Scientist: The target is a t-SNARE coiled-coil homology domain-containing protein from Austropuccinia psidii MF-1: MSQFAEQTEKQFEELQESHERMKTLIASMDKIDKILQEGHAQLSKASEETNERLNQVFEEQQHRKRDGNCLGKDINKLFHVFHKMKPNPKGHVMDNPYHQVDIKPDAFLENKARYPSQYQDGDNMSYSQKEALK

The starting minibinder, our first template, is: MSRSARSLAAAETALEELIRIARRALRSGSFSPEEAREAEEAIERIRRAAERDPPNSDFYRRAIEDATEHLRLLRRLM

Where do they meet?

Colleague: The binder's first and third helices lie along a helical stretch of the target that presents Leu25, Met29, Ile32, Ile35, Leu36 and Leu43 among polar neighbours. All structures and binding outcomes here are computed, and none is measured.

Scientist: Take p.Met1His, p.Arg6His and p.Leu73Asn. Of the old residues, only Leu73 has a steady contact, with target Thr24. How does recognition change?

Colleague: Predicted recognition worsens sharply, with no reliable pose. Asparagine may weaken the third helix or its packing, but the mutations cannot be separated.

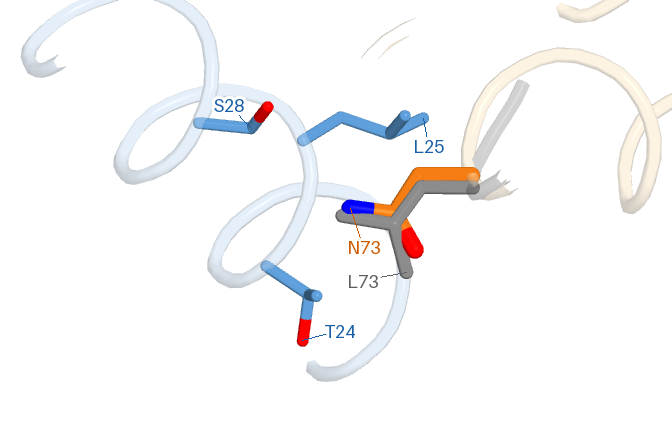
The p.Leu73Asn site with target Thr24, Leu25 and Ser28, showing the old side chain in gray, the new in orange and the target in blue. These views use one predicted model apiece and draw its polar contacts as dashes; the text follows the consensus of the predictions, so the two can differ.

Scientist: Would p.Arg6Asn, p.Glu12Arg and p.Leu15Gln compromise the hold? Arg6 has no steady partner, Glu12 meets target Leu36, and Leu15 rests on target Ile32, Ile35 and Leu36.

Colleague: Very likely, and severely; no convincing complex emerges. A polar glutamine facing that hydrophobic patch is a plausible cause.

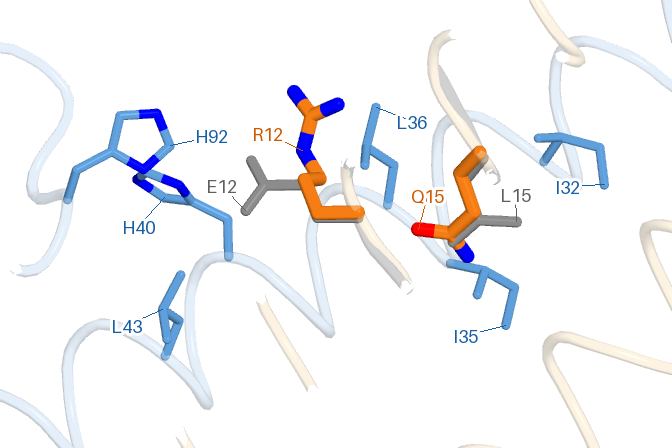
The p.Glu12Arg and p.Leu15Gln sites with target Ile32, Ile35, Leu36 and His40.

Scientist: Characterise p.Asn56His, in a loop where asparagine grazes target Gln42.

Colleague: Favourable: predicted binding improves, and this mutant becomes the template. Histidine also only grazes Gln42, so the contacts leave the gain unexplained.

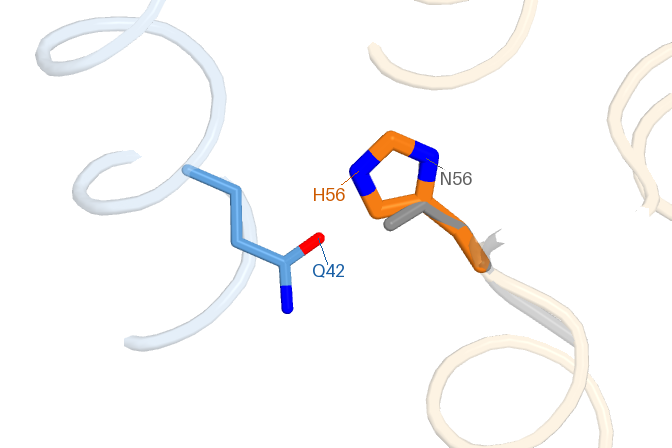
The p.Asn56His site with target Gln42.

Scientist: How do p.Ala63Tyr, p.Asp66Gly and p.Arg76Lys alter recognition? In the third helix, Ala63 brushes target Ile35, Asp66 skims target Ser28, Lys31, Ile32 and Ile35, and Arg76 leans on target Arg21.

Colleague: Modelled recognition is far worse, without a dependable pose. Tyrosine might crowd the interface, or glycine loosen the helix.

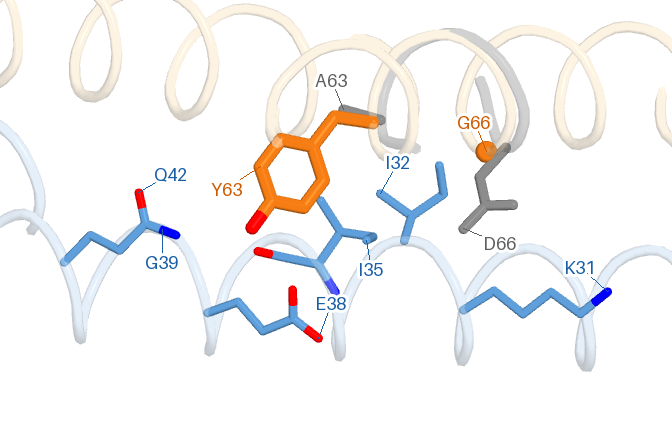
The p.Ala63Tyr and p.Asp66Gly sites with target Lys31, Ile32 and Ile35.

Scientist: Would p.Ala5Glu, p.Ala22Asn and p.Leu26Gln weaken the grip? Along the first helix, Ala5 just reaches target Leu43, Ala22 meets target Met29, and Leu26 covers target Met22, Leu25 and Ile26.

Colleague: Unlikely; the grip is predicted to tighten, and all three enter the template. The pose shifts. Glu5 lies against target Leu43, Ala46 and Ser47 and hydrogen-bonds to Ser47 and Thr50. Asn22 keeps target Met29, while Gln26 retains only target Met22. Binder Ile19 gains target Met29, and binder His70 trades target Ile32 for Leu25. Glutamate reaching those hydroxyls may anchor the helix, though its share is not isolated.

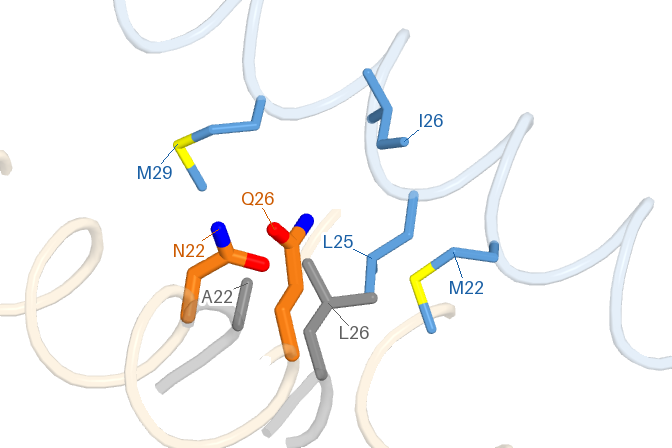
The p.Leu26Gln and p.Ala22Asn sites with target Met22, Leu25, Ile26 and Met29.

Scientist: What is the effect of p.His56Asn, p.Asp66Gly and p.His70Asn? His56 now rests on target Gln42 and Asp66 on target Lys31. His70 touches target Leu25, Ser28 and Met29, hydrogen-bonding to the serine.

Colleague: Strongly unfavourable: the prediction finds no trustworthy pose. This undoes the helpful loop mutation and again puts glycine in a helix, so Asn70 need not be responsible.

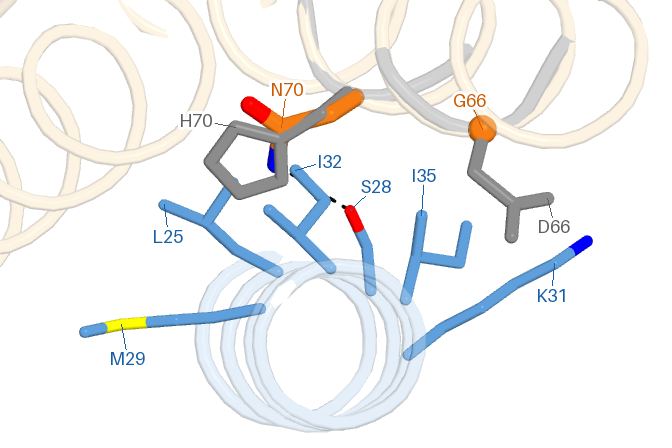
The p.His70Asn and p.Asp66Gly sites with target Leu25, Ser28, Met29 and Lys31.

Scientist: How does recognition respond to p.Glu5Leu, p.Ala9Glu and p.Leu77Glu? Glu5 bonds to target Ser47 and Thr50, while Ala9 and Leu77 lightly touch target Leu43 and Leu25, respectively.

Colleague: Computed recognition falls steeply, leaving the placement uncertain. Leucine cannot make those hydrogen bonds, and the new glutamates put charge near hydrophobic residues; either could hurt.

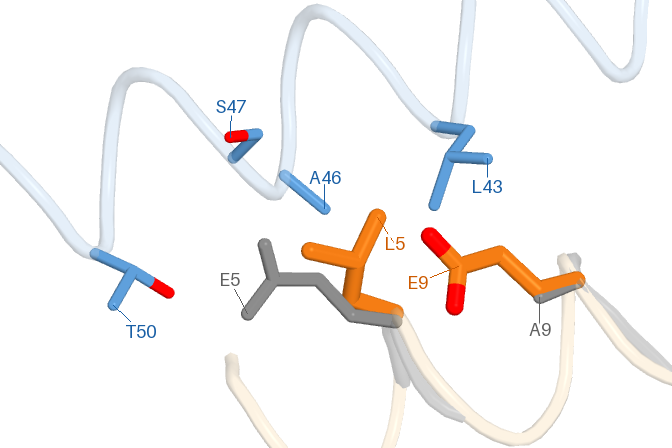
The p.Glu5Leu and p.Ala9Glu sites with target Leu43, Ala46, Ser47 and Thr50.

Scientist: Would p.Leu8Ala, p.Leu15Phe and p.Ala63Ser compromise the hold? Leu8 sits against target Gln42 and Leu43, Leu15 against target Leu36, and Ala63 brushes target Ile35.

Colleague: Yes, the expected hold is far weaker, with no settled pose. Shrinking one leucine and enlarging another could both spoil the fit.

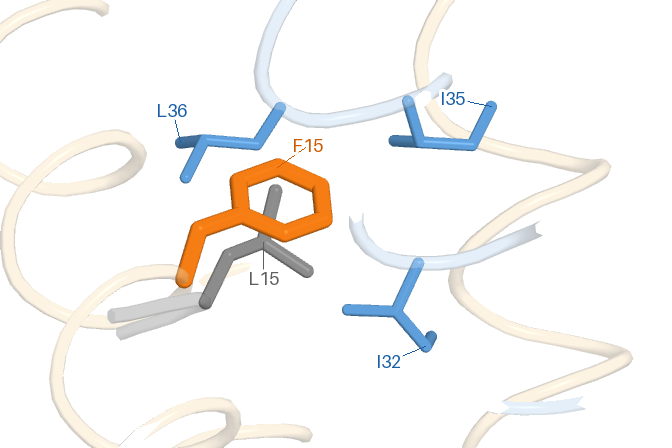
The p.Leu15Phe site in the triple mutant, with target Ile32, Ile35 and Leu36.

Scientist: Characterise p.Leu15Phe alone, replacing that leucine against target Leu36.

Colleague: Unfavourable: predicted binding suffers greatly, again without a credible pose. This mutation is enough by itself. Phenylalanine is hydrophobic too, so its rigid, bulky ring probably fits the space poorly.

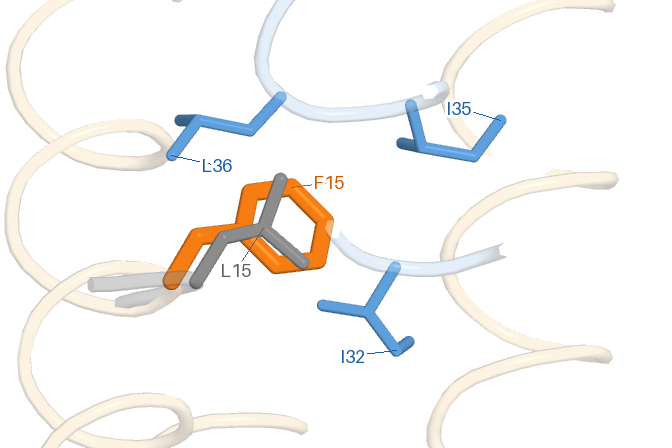
The p.Leu15Phe site in the single mutant, with target Ile32, Ile35 and Leu36.

Scientist: How does p.Phe59His alter recognition? This third-helix ring lies across target Ile35, Glu38, Gly39 and Gln42.

Colleague: Recognition worsens drastically in the model, and no clear pose remains. Glycine leaves a shallow hollow on the target helix, which the smaller, more polar histidine probably covers less well.

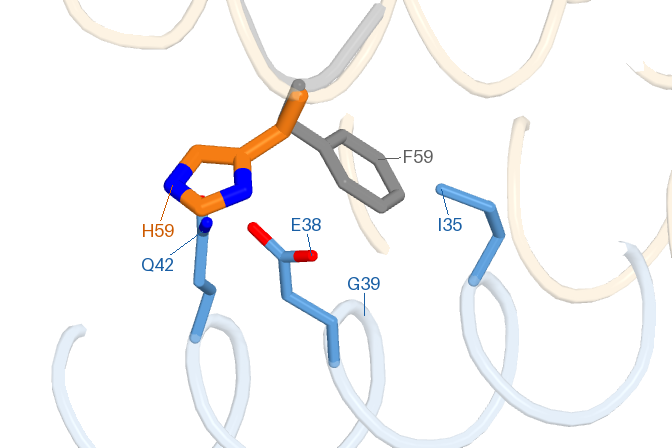
The p.Phe59His site with target Ile35, Glu38, Gly39 and Gln42.

Scientist: Would p.Glu5Asp, p.Phe59Tyr and p.Leu74Lys loosen the hold? Glu5 bonds to target Ser47 and Thr50, Phe59 covers the patch around target Gly39, and Leu74 meets target Leu25.

Colleague: Probably, and by a lot; no reliable arrangement is predicted. Aspartate may fall short of the hydroxyls, and lysine brings charge to a hydrophobic contact. Tyrosine's own effect cannot be read here.

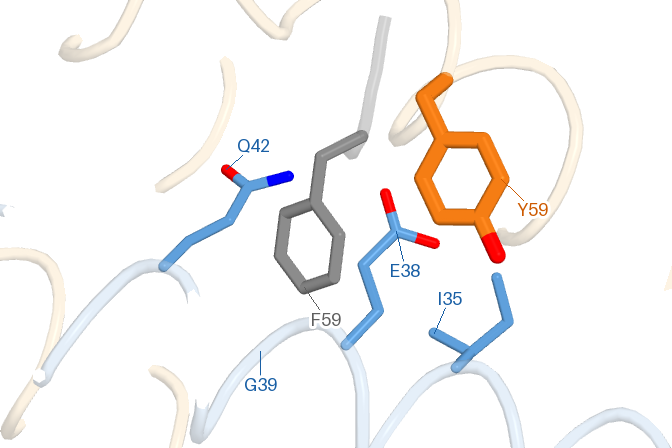
The p.Phe59Tyr site with target Ile35, Glu38, Gly39 and Gln42.

Scientist: Characterise p.Gln26Arg, p.Phe59Pro and p.Asp66Ala. Gln26 touches target Met22, Phe59 spans target Ile35, Glu38, Gly39 and Gln42, and Asp66 meets target Lys31.

Colleague: Very unfavourable for predicted binding, with no dependable complex. Proline is the likeliest cause, since it removes the aromatic ring and may distort the helix.

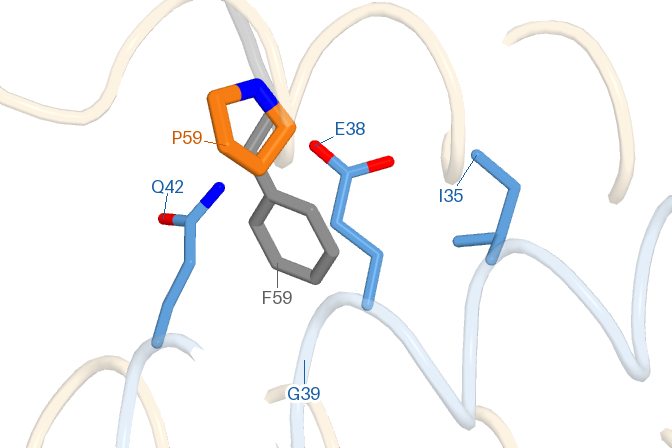
The p.Phe59Pro site with target Ile35, Glu38, Gly39 and Gln42.

Scientist: How do p.Glu12Ile, p.Ile19Leu and p.His70Asn alter recognition? Glu12 rests on target Leu36 and hydrogen-bonds to target His40. Ile19 meets target Met29 and Ile32, and His70 contacts target Leu25, Ser28 and Met29.

Colleague: Predicted recognition improves, and this becomes the template. Ile12 gives up the hydrogen bond but nestles against target Leu36, Gly39, His40 and Leu43. Leu19 keeps the same partners. Asn70 preserves the bond to target Ser28 and now leans on target Ile32, while binder Gln26 gains target Ile26. Broader nonpolar packing by Ile12 is a plausible reason, though all three changed together.

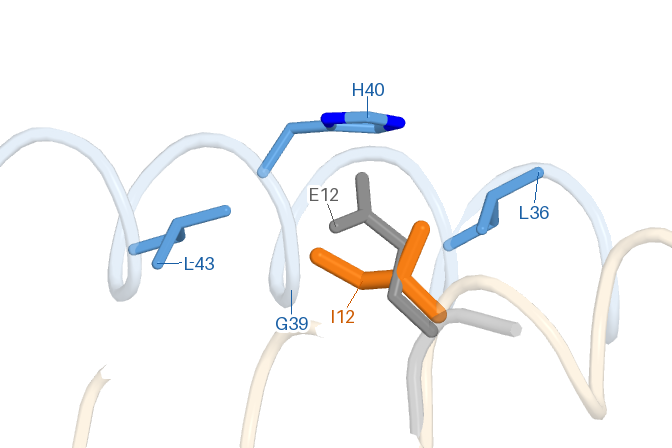
The p.Glu12Ile site with target Leu36, Gly39, His40 and Leu43.

Scientist: Would p.Ser4Glu, p.Glu51Arg and p.Phe59Tyr compromise the hold? Ser4 and Glu51 have no steady partners, and Phe59 still covers the patch around target Gly39.

Colleague: Unlikely; the predicted hold is about the same, so the template stays. Tyr59 keeps target Ile35, Glu38 and Gly39, loses Gln42, and hydrogen-bonds to the Ile35 backbone. Glu4 reaches target Ala46 but nears the like charge of target Glu49, and Arg51 finds no partner. Position 59 seems to accept either six-membered aromatic ring.

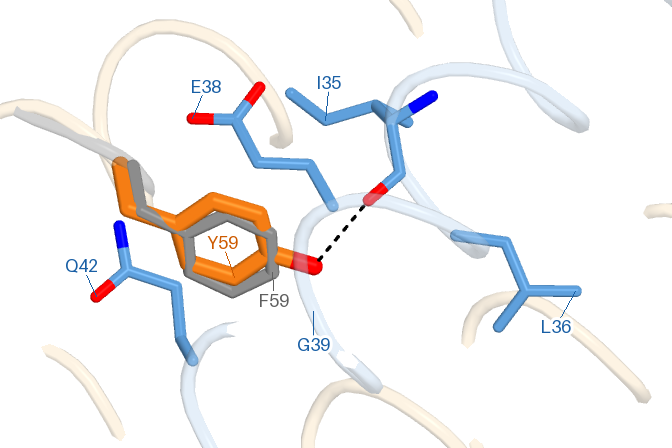
The p.Phe59Tyr site with target Ile35, Leu36, Glu38, Gly39 and Gln42.

Scientist: Characterise p.Leu19Val, p.Arg62Asn and p.Asn70His. Leu19 meets target Met29 and Ile32, Arg62 touches target Ile35 and forms a salt bridge with Glu38, and Asn70 bonds to target Ser28 beside Ile32.

Colleague: Neutral: computed binding is essentially unaltered, and the template stands. Val19 keeps only Met29, Asn62 merely grazes Ile35, and His70 bonds to Ser28 while regaining target Leu25 and Met29. Binder Leu15 loses target Ile35, and binder Gln26 loses target Ile26. The salt bridge appears dispensable, unless histidine's packing compensates.

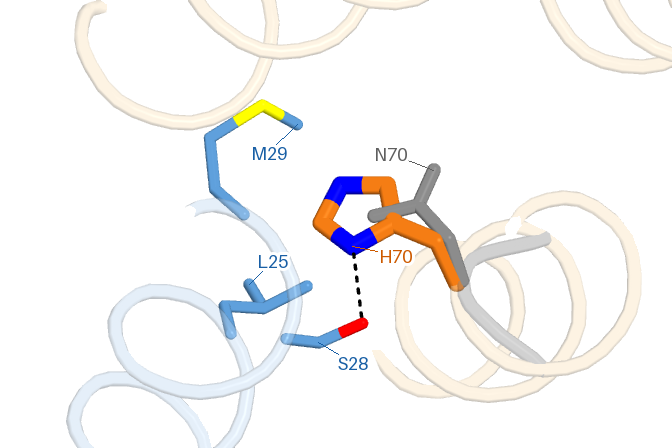
The p.Asn70His site with target Leu25, Ser28 and Met29.

Scientist: How do p.Glu5Asp, p.His56Asn and p.Phe59Pro alter recognition? Glu5 bonds to target Ser47 and Thr50, His56 rests on target Gln42, and Phe59 lies over target Gly39.

Colleague: Predicted recognition worsens. The pose shifts, and none of the new residues makes steady contact. Binder Leu15 and Arg62 both leave target Ile35, and the salt bridge breaks. Shorter side chains probably release this end of the interface.

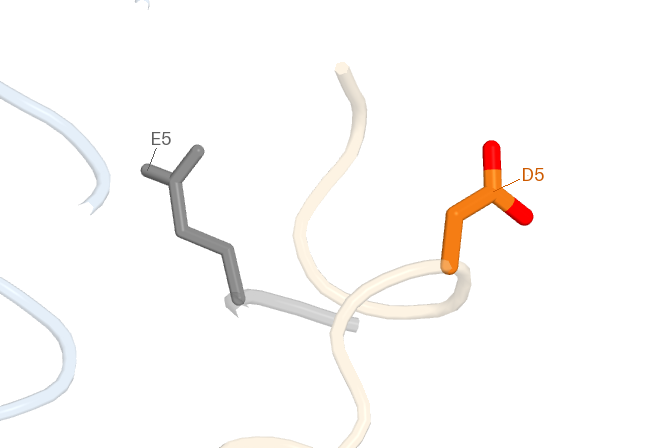
The p.Glu5Asp site, with no target residue near enough to draw.

Scientist: Would p.Glu34Arg, p.Asp66Ala and p.Ala67Gly compromise the hold? Glu34, in the second helix, has no steady partner. Asp66 skims target Ser28, Lys31, Ile32 and Ile35, and Ala67 brushes Ile32.

Colleague: Unlikely; the modelled hold stays about level, and the template is kept. Arg34 remains unengaged, Ala66 settles on target Lys31, and Gly67 still brushes Ile32. Binder Leu19 gains target Asp33, but Leu15 and Arg62 lose target Ile35, and Phe59 loses target Glu38. The mutated side chains apparently contribute little directly.

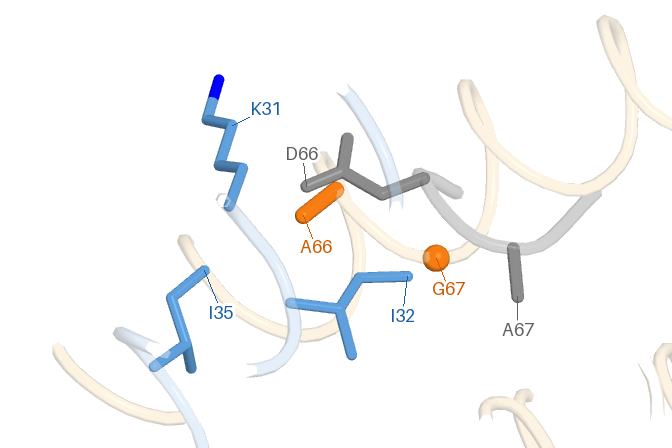
The p.Asp66Ala and p.Ala67Gly sites with target Lys31, Ile32 and Ile35.

Scientist: Which design is best overall?

Colleague: The template carrying p.Ala5Glu, p.Glu12Ile, p.Ile19Leu, p.Ala22Asn, p.Leu26Gln, p.Asn56His and p.His70Asn. It is predicted to bind far better than the start, with a confidently modelled interface: MSRSERSLAAAITALEELLRINRRAQRSGSFSPEEAREAEEAIERIRRAAERDPPHSDFYRRAIEDATENLRLLRRLM

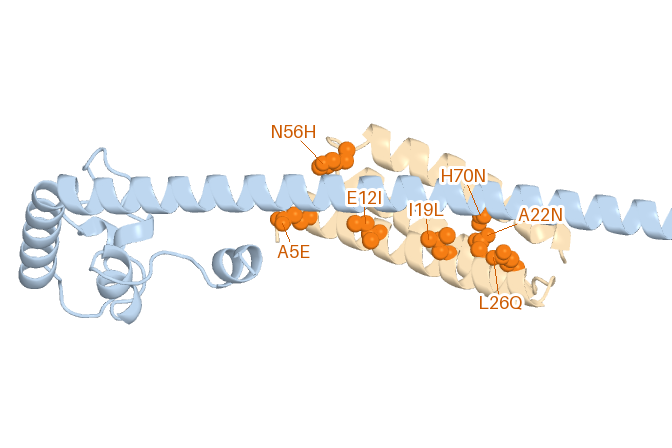
The final complex, with the target pale blue, the binder pale orange and side chains differing from the start as orange spheres.

Scientist: What does this target want from a binder?

Colleague: The predictions favour aliphatic side chains at binder positions 8, 12, 15 and 19, along the target's hydrophobic stripe from Met29 to Leu43, and phenylalanine or tyrosine at 59, over target Gly39. The best design pairs these with Glu5 reaching target Ser47 and Thr50, His56 by target Gln42, and leucines at 73 and 74 against target Thr24 and Leu25. At 70, asparagine or histidine can bond to target Ser28.

The clearest things to avoid are phenylalanine at 15 and histidine at 59, each predicted to be damaging alone. Combined mutants also argue, less firmly, against proline at 59, glycine at 66, aspartate or leucine at 5, and polar replacements for the leucines at 15, 73 and 74.